Researcher: What surface does this minibinder cover?

Modeller: A mostly helical face of a plasmid stabilization protein from Burkholderiales, where hydrophobic side chains lie among acidic ones, with a strand at one edge. All structures and binding effects here are computed, not measured.

Researcher: The target sequence is: MSGNFKVRYTDEARNDLIELFDFLLQEAETIEDFDHAQDAIDTLRDEVEHRLGRAPFLYRKSSAGSVFQRELIIPLRGRGYVALYEIENAGTVTVLALRHQREDDYH

The starting binder is: SEEEIKELLKFIEEKIEENPSLNKKQKKFLKKVAKKYVKISPGEDEGDIKEELAPLLSRLIFIFELLDKNQ

Computed backbone of the complex, before any changes:
């Protein structure tokens, strides 16, 4: 059963990834910063696909009251990210949004 | 020289614009990436910038293609 889920992204989630990368590049001052930003985004994508492709039911349901929405928290060195997703059916997970982890997410 | 680097950037931007697999937002973002890279690059040599920038853009295009195939 692990690895049996196809992970899809909405247009909003794909745009969110671009915006996350753009934020990291605004802070970049060196070629090393640029490389780190690219690695962070690639790692974020890989973690989302790996974790949700294997076992999307393991992560927390959204506190917003939707029974179908769940959140995956991905800590990356120095930053945290949140993937909002839902399980569409027995074989498909749809990522609805990606964002930076916020301070209120700790509560 | 600055002129050679400026011509390189223009060429790269044209190749990005011509790519049919990229949407408008992706094209705009990739052009922004290329401009940012040139601005912060420690190398003054066009050849050094070309060697480093081309793989970076290719990796981003590959990531966009991976995301699009999952629609």
């Amino acid at each position: 059963m692990s690895g049996n889920f196809k992970v899809r992204y909405t247009d909003e989630a794909r745009n969110d990834l671009i915006e996350l990368f753009d934020f990291l590049l605004q802070e970049a001052e060196t070629i090393e910063d640029f490389d780190h930003a690219q690695d962070a985004i690639d790692t974020l994508r890989d973690e989302v696909e790996h974790r949700l492709g294997r076992a999307p039911f393991l992560y927390r349901k959204s506190s917003a009251g939707s029974v179908f929405q769940r959140e995956l928290i991905i800590p990356l060195r120095g930053r945290g990210y949140v993937a909002l997703y839902e399980i569409e059916n027995a074989g498909t997970v749809t990522v609805l949004a990606l964002r930076h982890q916020r301070e209120d997410d700790y509560h | 020289s600055e002129e050679e680097i400026k011509e390189l950037l223009k060429f790269i931007e044209e190749k990005i614009e011509e790519n049919p697999s990229l949407n408008k937002k992706q094209k705009k973002f990739l052009k922004k990436v290329a401009k940012k890279y040139v601005k912060i690059s420690p190398g003054e040599d066009e050849g050094d910038i070309k060697e480093e920038l081309a793989p970076l853009l290719s990796r981003l295009i590959f990531i966009f293609e991976l995301l699009d195939k999952n629609q």

What does L66I do?

Modeller: Binder Leu66, in helix 3, only grazes target Arg45. Computed binding is essentially unchanged. Isoleucine brushes target Arg45 and Glu49, probably too lightly to matter, and leucine stays.

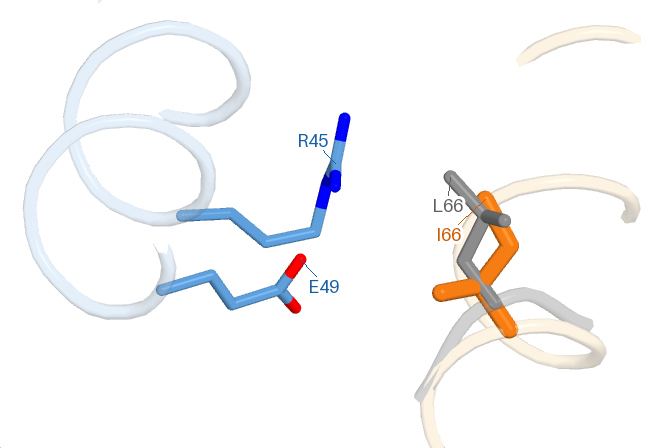
L66I beside target Arg45 and Glu49, with the old side chain gray, the new one orange and target residues blue. Throughout, dashed lines are the polar contacts of just the one model drawn; the text counts only contacts that most of the models share.

Researcher: And K36F/Y37R, in helix 2?

Modeller: Binder Lys36 hydrogen-bonds to the target backbone at Leu25 and Ala28 and touches Phe34; binder Tyr37 lies against target Ile31 and Phe34. This mutant is predicted to bind worse and is dropped. It has no reliable placement. Losing those hydrogen bonds may contribute, but either mutation could be responsible.

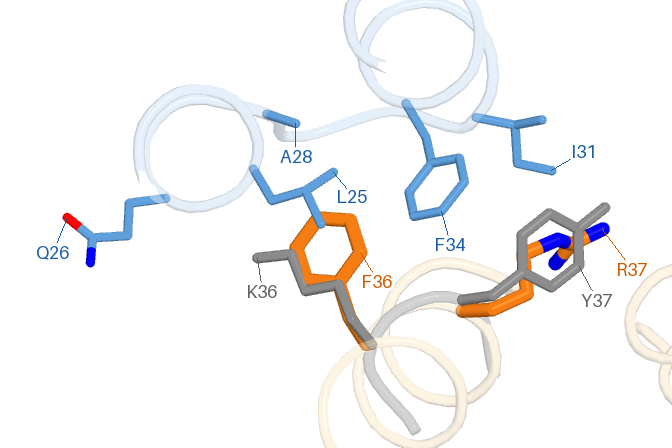
K36F/Y37R with target Leu25, Ala28, Ile31 and Phe34.

Researcher: What about I63V?

Modeller: Binder Ile63, in helix 3, rests on target Asp42 and Arg45. The mutation is predicted to be harmless, but isn't adopted. Valine keeps only the Arg45 contact, suggesting the other is dispensable.

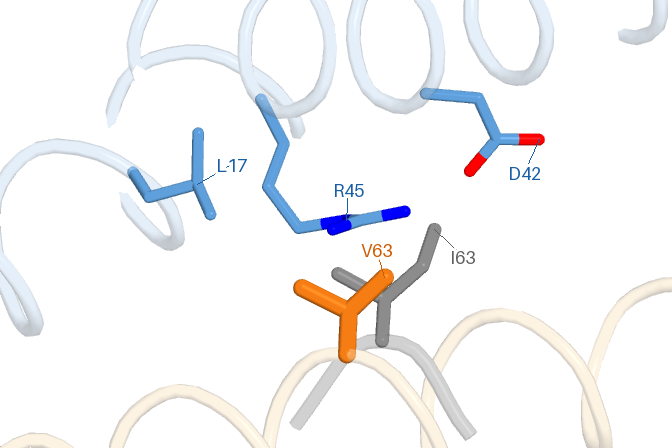
I63V with target Asp42 and Arg45.

Researcher: And L56I?

Modeller: Binder Leu56, also in helix 3, contacts target Phe34, and its backbone hydrogen-bonds to target Gln38. The prediction comes out level, so leucine remains. Isoleucine touches both residues, apparently an equivalent fit.

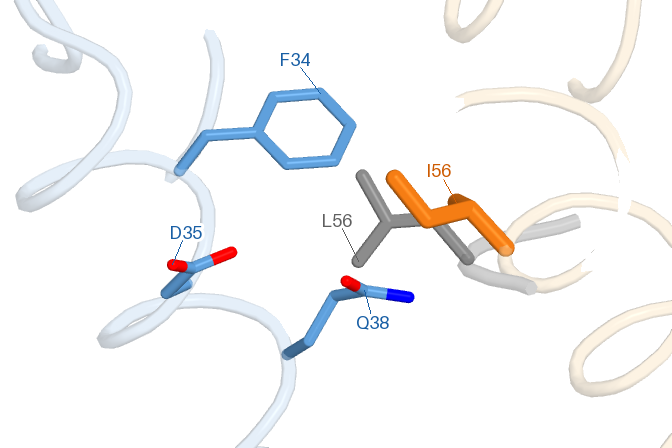
L56I with target Phe34 and Gln38.

Researcher: How does V33A fare?

Modeller: Binder Val33, in helix 2, presses against target Phe34. The mutant is predicted to bind better and becomes the working design. Alanine just skims target Leu25 and Phe34, while binder Asn70 gains packing and a backbone hydrogen bond with target Tyr9, and binder Leu66 settles onto target Arg45. A smaller side chain may let the whole binder seat more closely.

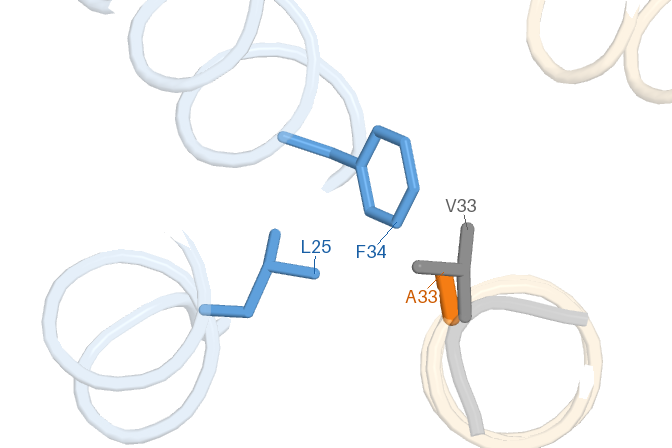
V33A with target Leu25 and Phe34.

Researcher: What happens with K36L/L60R?

Modeller: Binder Lys36 holds the target backbone, and Leu60, in helix 3, meets target Phe21 and Gln38. Computed binding goes down sharply, and both are discarded. No dependable complex emerges. Leucine cannot make lysine's side-chain hydrogen bonds, and arginine may crowd Phe21; either could matter.

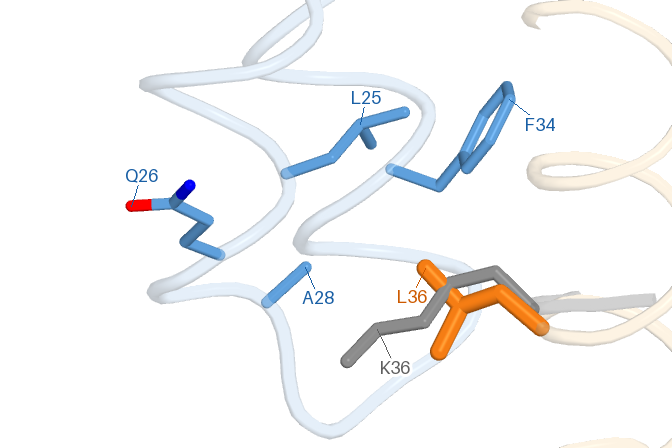
K36L with target Leu25, Ala28 and Phe34.

Researcher: And L67V/N70W, at the end of helix 3?

Modeller: Binder Leu67 touches target Tyr9, Arg14, Leu17 and Arg45; binder Asn70 hydrogen-bonds with target Tyr9 and Glu49. The pair comes out behind in the prediction and is set aside. Tryptophan takes over leucine's partners, valine moves to target Ile18, and the binder shifts, losing its Leu56 contacts. Accommodating the large ring plausibly pulls the helix out of position.

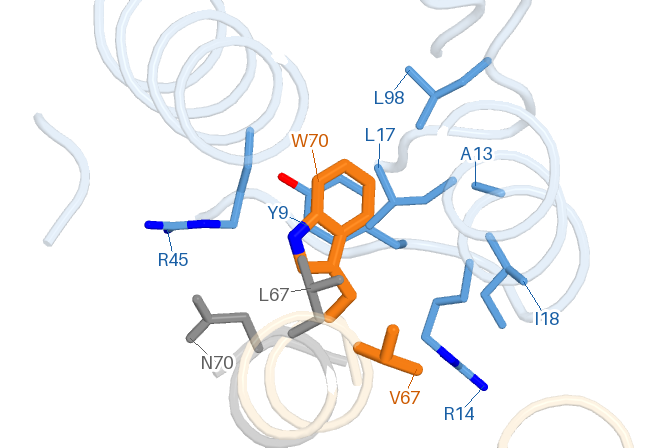
L67V/N70W near target Tyr9, Arg14, Leu17 and Ile18, with the old binder laid onto the new pose.

Researcher: What about K36E/L56N?

Modeller: Both original residues touch target Phe34, with binder Lys36 also bonding to the target backbone and binder Leu56 to Gln38. This is expected to reduce affinity greatly, so neither is kept. The geometry is uncertain, but glutamate cannot donate to backbone carbonyls, and asparagine offers less hydrophobic surface.

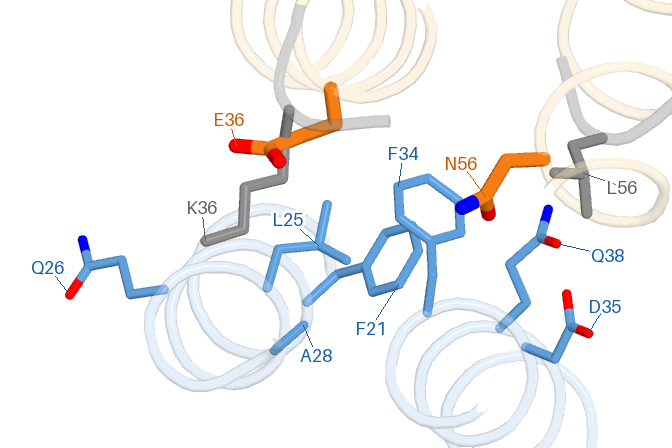
K36E/L56N laid onto the earlier design's pose, near target Leu25, Ala28, Phe34 and Gln38.

Researcher: And Y37V?

Modeller: Binder Tyr37 spans target Ile31 and Phe34. Computed binding goes up, and valine joins the working design. It retains Phe34, while binder Glu52 and Leu56 now reach Ile31. Removing the ring probably makes room for helix 3.

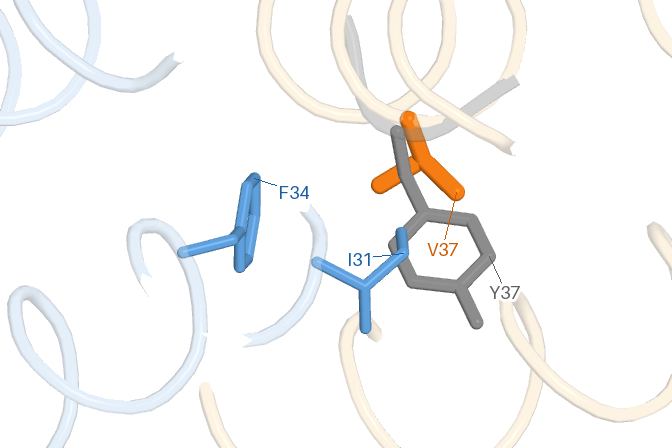
Y37V with target Ile31 and Phe34.

Researcher: What does K32Y/S41D do?

Modeller: Binder Lys32, in helix 2, forms a salt bridge with target Asp22; Ser41, in a binder loop, hardly reaches target Ile31. The pair is predicted to be very harmful and is rejected. Its placement is unresolved, though removing a positive charge and adding a negative one probably suits this acidic face poorly.

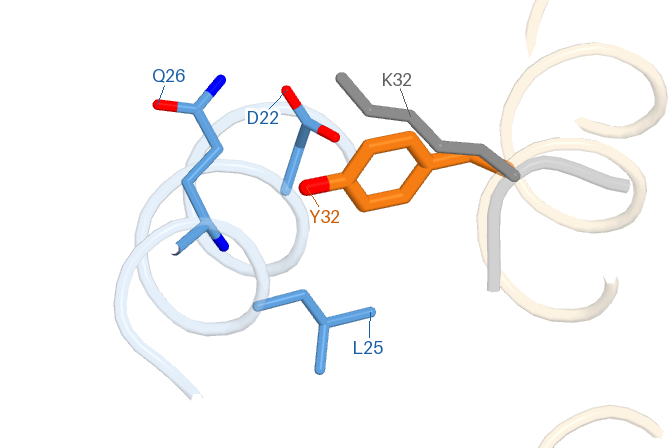
K32Y laid onto the earlier design's pose, near target Asp22, Leu25 and Gln26.

Researcher: And E52T/L56K, in helix 3?

Modeller: Both original residues touch target Ile31, and binder Leu56 also meets target Phe34 and Gln38. The pair is expected to enhance affinity and is carried forward. Threonine keeps Ile31, while lysine preserves leucine's contacts and adds a salt bridge to target Asp35. Its hydrocarbon stem seems to stand in for leucine, though shedding glutamate's charge may also help.

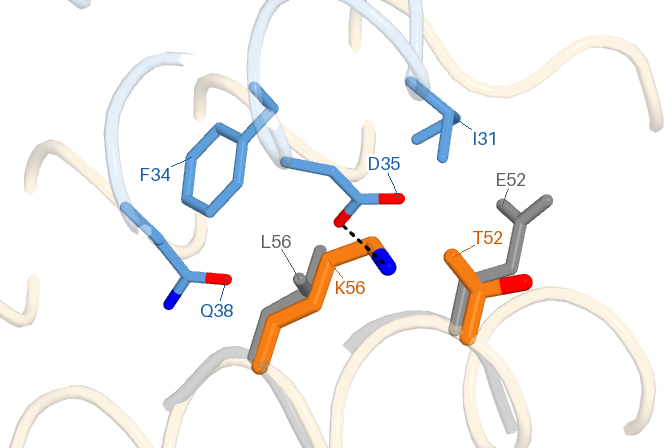
E52T/L56K with target Ile31, Phe34 and Asp35.

Researcher: How about K32Q/A33L?

Modeller: Binder Lys32 pairs with target Asp22, and binder Ala33 now sits against target Phe34. This mutant comes out far behind in the prediction and is dropped. With no trustworthy structure, I can only infer a lost salt bridge, crowding at Phe34, or both.

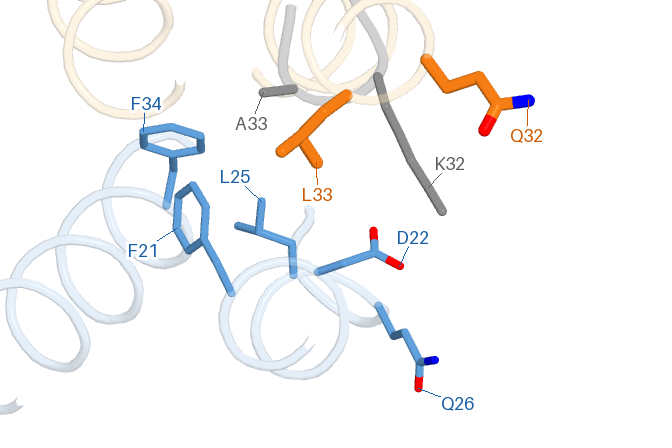
K32Q/A33L with target Asp22, Leu25 and Phe34.

Researcher: And I40V/L66Y?

Modeller: Binder Ile40, ending helix 2, covers target Glu29, Thr30 and Ile31; binder Leu66 leans on target Arg45. Computed binding holds about steady, leaving the working design unchanged. Valine keeps its partners and tyrosine adds a hydrogen bond to target Glu49, perhaps offset by packing lost at binder Thr52, Leu60 and Leu67.

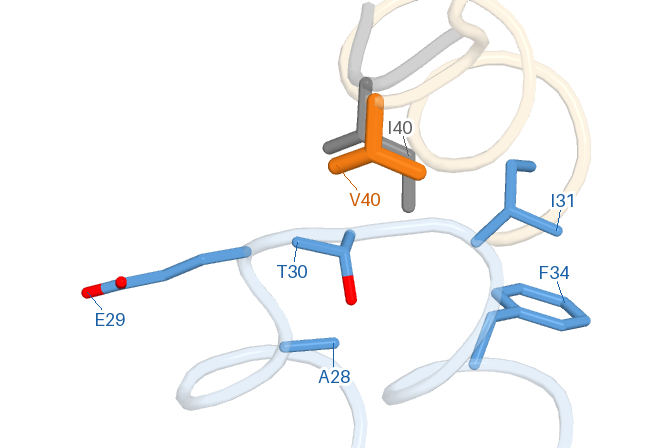
I40V with target Glu29, Thr30 and Ile31.

Researcher: What about L60E?

Modeller: Binder Leu60 contacts target Phe21 and Gln38. The mutation is predicted to be neutral and isn't retained. Glutamate still touches Phe21 and hydrogen-bonds to Gln38, so this position apparently tolerates a polar group that has a partner.

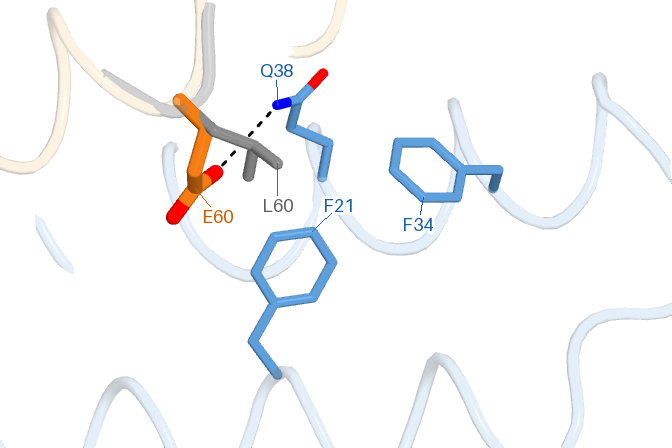
L60E with target Phe21 and Gln38.

Researcher: And L60T/I63F?

Modeller: Binder Leu60 has those same partners, while binder Ile63 now touches target Phe21 and Asp42. The mutant comes out ahead in the prediction, and both mutations enter the working design. Threonine hydrogen-bonds to target Gln38, and phenylalanine lies against target Phe21, Ile41 and Arg45. The smaller residue may free space for the ring, but their contributions can't be separated.

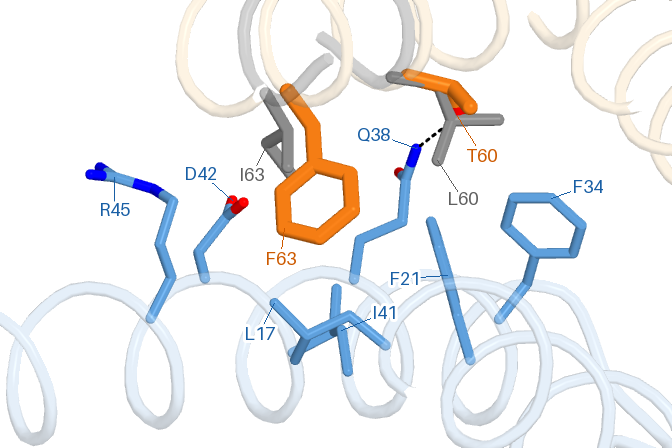
L60T/I63F with target Phe21, Gln38, Ile41 and Arg45.

Researcher: What happens with I40P/N70Y?

Modeller: Binder Ile40 covers target Glu29 through Ile31 and Phe34; binder Asn70 bonds with target Tyr9 and Glu49. The mutant is predicted to bind much worse and is discarded. It cannot be placed with confidence. Proline may distort the helix end, and tyrosine may be too bulky beside the target strand.

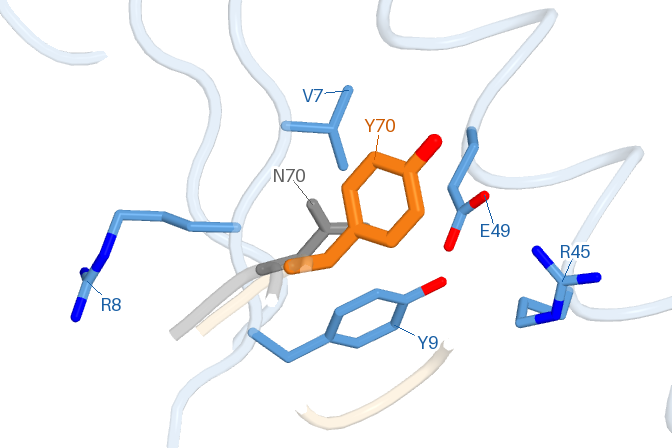
N70Y with target Tyr9, Arg45 and Glu49.

Researcher: Which design is best overall?

Modeller: The one carrying V33A/Y37V/E52T/L56K/L60T/I63F, predicted to bind far better than the start, with a confidently modelled interface. Its sequence is: SEEEIKELLKFIEEKIEENPSLNKKQKKFLKKAAKKVVKISPGEDEGDIKETLAPKLSRTIFFFELLDKNQ

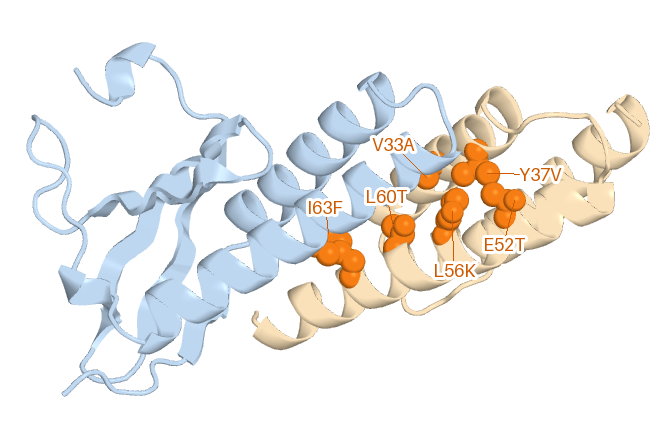
The final complex, with the target pale blue, the binder pale orange and side chains that differ from the start as orange spheres.

Researcher: So what does this target want from a binder?

Modeller: The predictions favor hydrophobic packing bordered by complementary charges. In helix 2, that means small Ala33 and Val37 against target Phe34, Ile40 over the target loop, Lys36 bonding to the target backbone, and Lys32 pairing with target Asp22. Binder Phe29 covers target Ile18, Phe21 and Leu25, though no mutant tests it.

In helix 3, they favor Lys56 and the untested Arg59 facing target aspartates, a small polar residue at 60 together with an aromatic at 63, and Leu67 and Asn70 beside target Tyr9.

They argue against replacing binder Lys32 or Lys36, adding bulk at 33 or 70, or putting proline at 40, although each of those warnings rests on paired mutations.